The target is a beta-ketoacyl synthase N-terminal domain-containing protein from Paenibacillus: MKTELTFNVLYSGTRSGGENQSLVDIAIAQMEANRQWLTDLDVLVLCHHANTSHAERNCAKIRRALDLLDTLPLTLGHSGSQAFSHALSLLEWLMSGGEYRRAVCILADEEFGQNGLPLPVQENPLSIIEIMPL

The starting binder is a 115-residue nanobody, numbered straight along its chain rather than by an antibody scheme: QVQLQESGGGLVQPGGSLRLSCAASGSTFSIVIMGWYRQPPGKQREWVATIRPLDRKSYADSVKGRFAISRDNAKNTVYLQMNDLKPEDTAVYYCNAKDPMDISWGQGTQVTVSS

Here is the predicted structure of the unmutated complex.
Amino acid sequence: MKTELTFNVLYSGTRSGGENQSLVDIAIAQMEANRQWLTDLDVLVLCHHANTSHAERNCAKIRRALDLLDTLPLTLGHSGSQAFSHALSLLEWLMSGGEYRRAVCILADEEFGQNGLPLPVQENPLSIIEIMPL
Amino acid sequence: QVQLQESGGGLVQPGGSLRLSCAASGSTFSIVIMGWYRQPPGKQREWVATIRPLDRKSYADSVKGRFAISRDNAKNTVYLQMNDLKPEDTAVYYCNAKDPMDISWGQGTQVTVSS
Repeated sequence: MKTELTFNVLYSGTRSGGENQSLVDIAIAQMEANRQWLTDLDVLVLCHHANTSHAERNCAKIRRALDLLDTLPLTLGHSGSQAFSHALSLLEWLMSGGEYRRAVCILADEEFGQNGLPLPVQENPLSIIEIMPL
Repeated sequence: QVQLQESGGGLVQPGGSLRLSCAASGSTFSIVIMGWYRQPPGKQREWVATIRPLDRKSYADSVKGRFAISRDNAKNTVYLQMNDLKPEDTAVYYCNAKDPMDISWGQGTQVTVSS
């Protein structure tokens, strides 16, 4: 059984300086500066458009850097404009039983607009989104 | 791949206590999220309690204050202490182990609370 979800955009931004800092490194820096985002975090979802092994390596990097041993890490492969929809589908199922109450989703691809639809073309390639059941 | 075996179920009167055990083998026990679930007769499986690697514990509202989850990493075993048992606690109890690669389930142990 699925559950209804709400979301709150914690960060959206454009890569500064081009290729000198990966989106994953920017996400780590933002989360280090805002460690309150990690309080009682049950699930971390990384949506990354790298291949599967690179995405897994980056998810492990985030987990180690932020000391998230108690957090369930999930990776979703390259999805383009469907990344948030795929993350929501997974979380609707995972959060339906009450065990998981708070997730953070890192979208290293596109920012979603206030209507829940992806923004056109590369305005904000990194989004960090808090997701909770209603 | 973690293999799980529950034990400690049985028949008990209302108000009684039972302690369930879940022995784990195979995988790295200390870095997995362990949980207890139950399936009442004719109902869907429901979450009961979870213990995380840094000992963060959470409980379903229906069991808070009566049940306690704990873990012994040296024995690779998770426990569920069940106190003040009620007829609605009657179910098959399952443990599970979650890691980034897999979810493993035990075979279940029957708990029956009846006068």

The site is mostly loops. It includes the target's acidic D40, D42, D70 and E99, alongside nonpolar L69, L72 and P73. The binder's CDR2 loop reaches the aspartates with R52 and R56, while its K98, in CDR3, and framework residues Y37 and W47 meet target E99. Every structure and outcome here is a computed prediction, not a lab measurement.

The first design combines T50→V, P53→Y and D55→N, and following these swaps, predicted binding is sharply reduced. Valine lacks the hydroxyl that binder T50 uses to hydrogen-bond to target E99, and tyrosine adds bulk where P53 rests against target L69 and D70. Binder D55 has no lasting contact to lose. The variant cannot be placed reliably on the target, so the cause is uncertain, and the starting design remains the current lead.

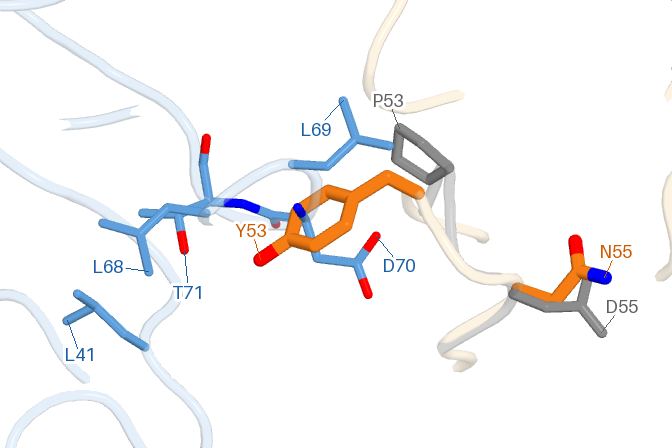
P53→Y and D55→N laid onto the starting pose near target L69, D70 and T71, with old side chains gray, new ones orange and target residues blue. The close-ups each come from a single predicted structure, whose polar contacts are dashed; some don't hold up in repeat predictions, and the text doesn't count them.

Modelled in complex with the target, the S58→R and M101→A variant is a stronger binder. In CDR2, S58 makes no steady contact, but the longer, positive arginine forms a salt bridge with target D42 and a hydrogen bond to the backbone of E99. It also lies against target R101, despite their like charges. Binder position 101, in CDR3, is unengaged before and after, so the arginine is the likelier contributor, though neither swap is tested alone. Both carry forward.

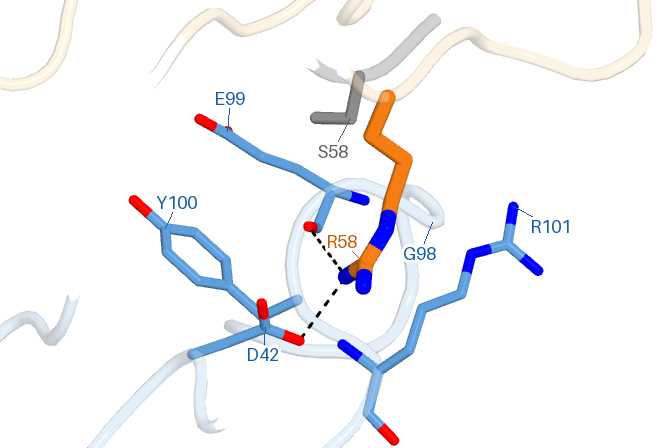
S58→R beside target D42, E99 and R101.

Next come I33→V in CDR1 and P100→G in CDR3, and predicted affinity improves. The current lead's I33 only grazes target D70 and L72, whereas the smaller valine settles against L72. Glycine gives up proline's packing against target R63 and P73 and just brushes L72, P73 and L74. A more flexible CDR3 might let the binder seat better, but the contacts don't clearly explain the gain. This design becomes the current lead.

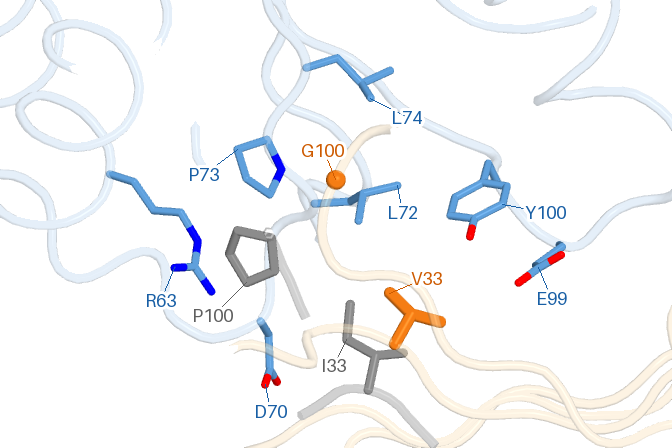
I33→V and P100→G with target R63, D70, L72 and P73.

The pairing of V32→T and D99→Y is worth a look, because it impairs predicted binding. In CDR1, V32 leans on target L72, a nonpolar contact that the more polar threonine doesn't keep. In CDR3, D99 skims target L72 and P73, and tyrosine finds no steady partner. The lost packing may outweigh a new backbone hydrogen bond from binder Y59 to target R101. The current lead stays.

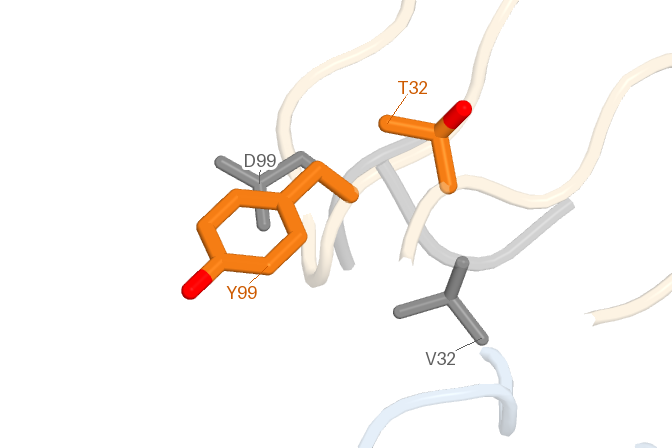
V32→T and D99→Y, with the old binder laid onto the new pose.

With R52→I and K98→Y, the binder is expected to bind far less avidly. Its R52 forms a salt bridge with target D42 and hydrogen bonds to the backbones of D42 and D70. Its K98 pairs with target E99 and hydrogen-bonds to Y100. No dependable pose emerges, plausibly because two positive charges facing acidic residues vanish together. Neither swap is kept.

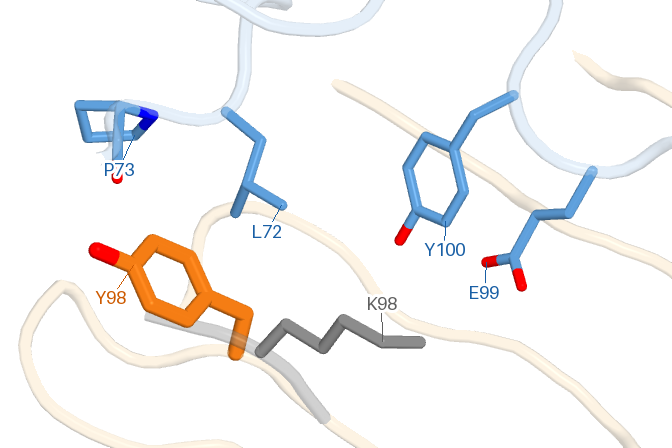
K98→Y laid onto the current lead's pose, near target L72, E99 and Y100.

The V33→I, R52→S and R56→H variant loses much of its predicted affinity. Both binder arginines form salt bridges with target D42, and R56 also hydrogen-bonds to the backbone of target L41. Serine is short and neutral, and histidine is mostly uncharged, so neither is a likely substitute. With no trustworthy pose, the effect of restoring isoleucine beside target L72 is unclear. The design is dropped.

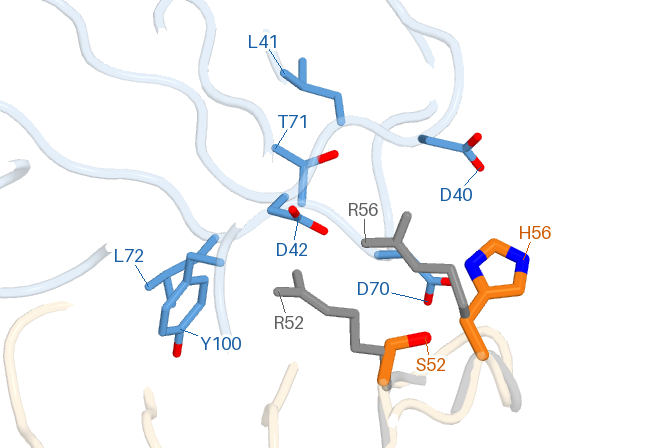
R52→S and R56→H overlaid on the current lead's pose, near target L41, D42 and D70.

Following R52→A, P53→L and L54→D, predicted binding falls steeply. All three CDR2 positions touch target D70 in the current lead. Alanine cannot keep the salt bridge to target D42, while aspartate puts a negative charge where leucine nestles against target L69 and D70. Lost attraction and added repulsion could both matter, though the variant's placement is unresolved. The current lead holds.

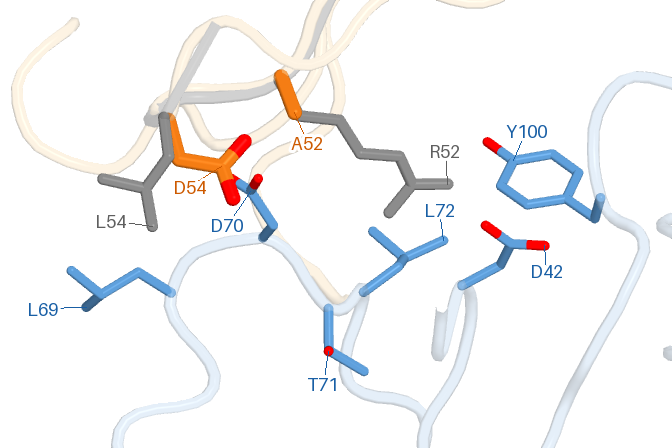
R52→A and L54→D laid onto the current lead's pose, beside target D42, L69 and D70.

The R56→Y and R58→Y variant, as modelled, is a much weaker binder. Tyrosine can pack and hydrogen-bond, but it cannot replace the salt bridge each arginine makes with target D42. No convincing complex is predicted, which fits the idea that this aspartate needs positive partners. Both arginines stay.

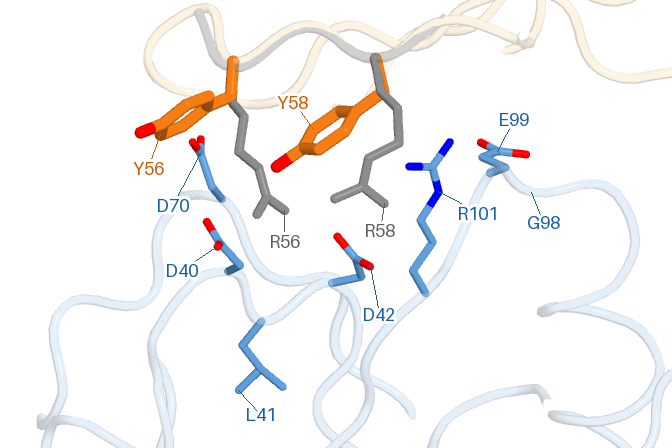
R56→Y and R58→Y overlaid on the current lead's pose, near target L41, D42, E99 and R101.

The next design carries L54→Y and K98→M, and predicted affinity is far worse. Methionine resembles lysine in length but lacks the charged tip that bonds to target E99 and Y100. Tyrosine brings a larger ring to leucine's spot against target L69 and D70. Either could be responsible, and there is no reliable pose to consult. Both are discarded.

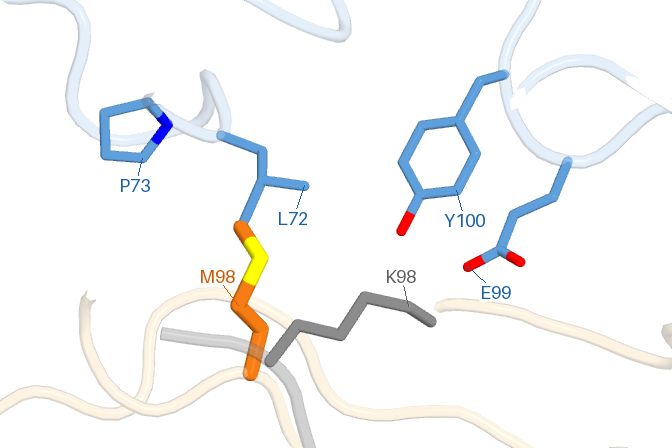
K98→M laid onto the current lead's pose, with target L72, E99 and Y100.

Together, V32→S, K98→R and G100→D deserve a look, because they severely impair modelled binding. The binder's new arginine keeps the bonds to target E99 and Y100, and its new aspartate adds a salt bridge to target R63. However, binder positions 32 and 98 both stop packing against target L72, and serine only grazes L69. An extra salt bridge apparently need not repay lost packing. The current lead is unchanged.

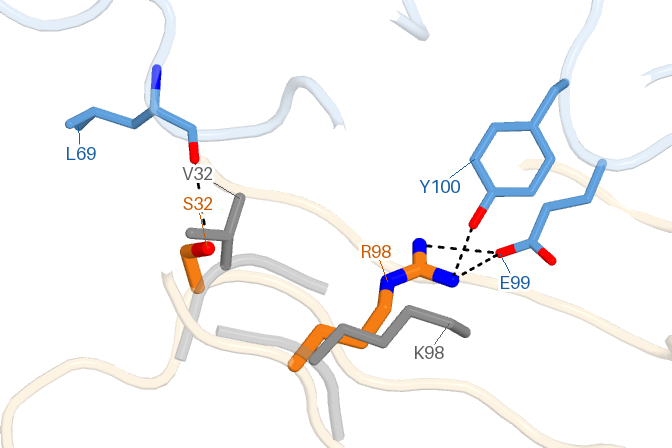
K98→R and V32→S near target L69, E99 and Y100, with the old binder laid onto the new pose.

With P53→L and Y59→T, the binder is predicted to hold the target far less tightly. Proline's packing against target D70 gives way to a hydrogen bond from leucine's backbone, and threonine loses tyrosine's light touch on target R101. These modest contact changes don't explain so large a drop. Neither swap carries forward.

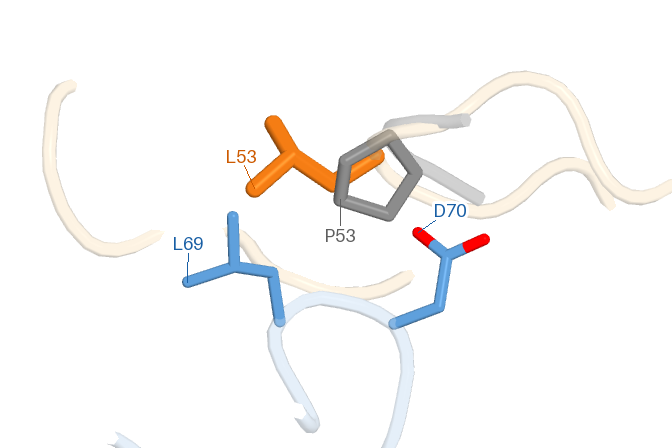
P53→L beside target L69 and D70.

The P53→E and R58→W variant loses a great deal of computed affinity. Glutamate places a negative charge next to target D70, and tryptophan removes the positive charge paired with target D42. Both look poorly suited to an acidic surface, although that remains an inference without a credible pose. The design is set aside.

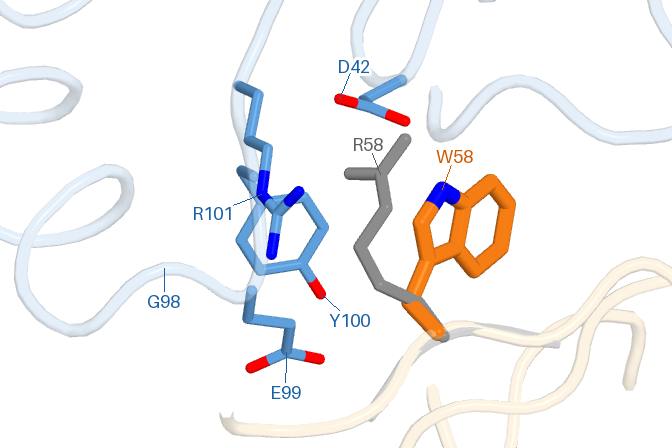
R58→W overlaid on the current lead's pose, near target D42, E99 and R101.

Following T50→R, R52→N and R56→K, predicted binding is greatly reduced. The binder's new R50 forms salt bridges with target D42, D70 and E99, but the pose shifts. Its N52 retains only packing against target D70, its K56 pairs with D40 instead of D42, and its R58 loses the hydrogen bond to target E99. The net charge is unchanged, which suggests that placement matters too. The current lead stands.

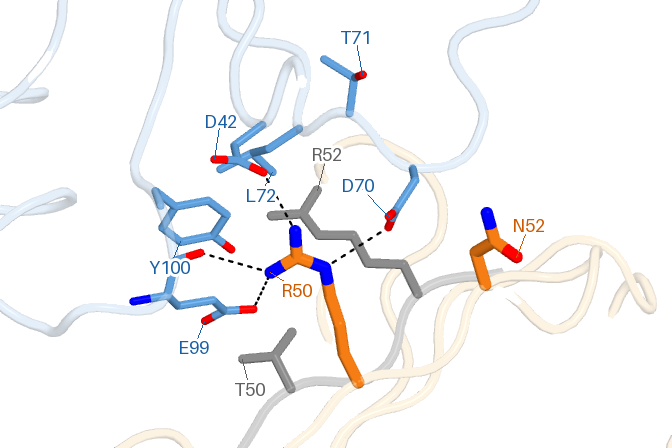
T50→R and R52→N among target D42, D70 and E99.

Modelled on the target, the V32→T, R52→K and P53→R variant is a stronger binder. Lysine preserves the salt bridge to target D42, while the new arginine adds salt bridges to target D67 and D70. Threonine hydrogen-bonds to the backbone of target L69 and rests against L69 and D70, and binder A101 now meets target P73. The same V32→T finds no partner when combined with D99→Y, so its role seems to depend on context. All three swaps join the current lead.

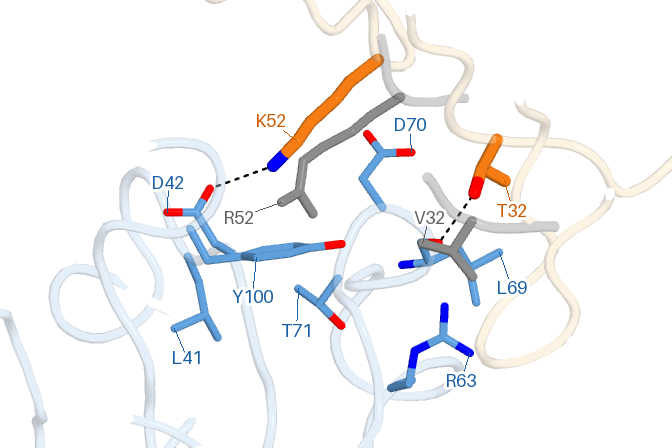
R52→K and V32→T with target D42, L69 and D70.

Next are S30→G and K98→R, and predicted affinity is roughly maintained. Position 30, in CDR1, makes no steady contact either way. Arginine trades lysine's bonds to target E99 and Y100 for hydrogen bonds to the backbones of D70 and T71, plus packing against L72. Binder T32 and T50 gain hydrogen bonds to target D70 and E99, respectively. The exchange seems to break even, and the swaps are not adopted.

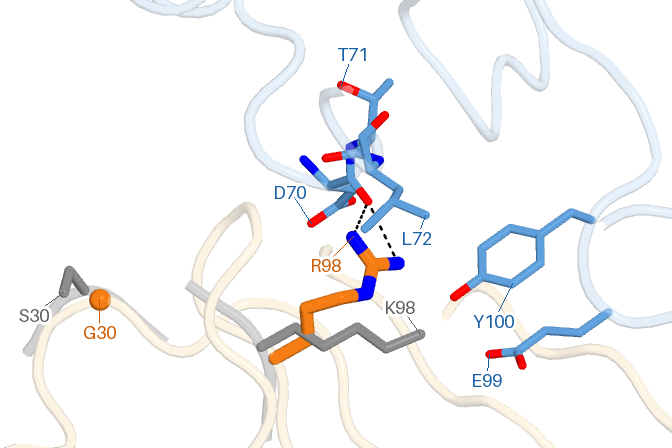
K98→R and S30→G, shown with target D70, T71, L72 and E99.

The best design overall carries V32→T, I33→V, R52→K, P53→R, S58→R, P100→G and M101→A, and is predicted to bind far better than the start, with a confidently modelled interface: QVQLQESGGGLVQPGGSLRLSCAASGSTFSITVMGWYRQPPGKQREWVATIKRLDRKRYADSVKGRFAISRDNAKNTVYLQMNDLKPEDTAVYYCNAKDGADISWGQGTQVTVSS

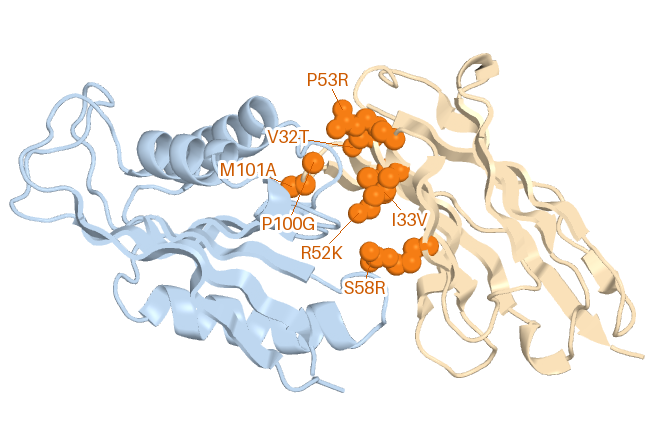
The whole final complex, with the target pale blue, the binder pale orange and side chains that differ from the start as orange spheres.

Against this target, the predictions favor well-placed positive side chains in CDR2: lysine or arginine at 52 and arginine at 58 for target D42, arginine at 53 for target D67 and D70, and arginine at 56, which ends up paired with D70. They also favor a positive residue at binder position 98, where lysine engages target E99 and Y100 and arginine is tolerated in one setting.

Around those charges, the favored binder keeps framework Y37 and W47 against target E99, with compact T32 and V33 along the target's L69 and D70. Its CDR3 has small residues at 100 and 101, near target P73. Since the swaps all come in groups, these preferences describe combinations. The predictions disfavor designs that neutralize binder positions 52, 56, 58 or 98, put acids at 53 or 54, or gain a salt bridge at the expense of existing packing or the established pose.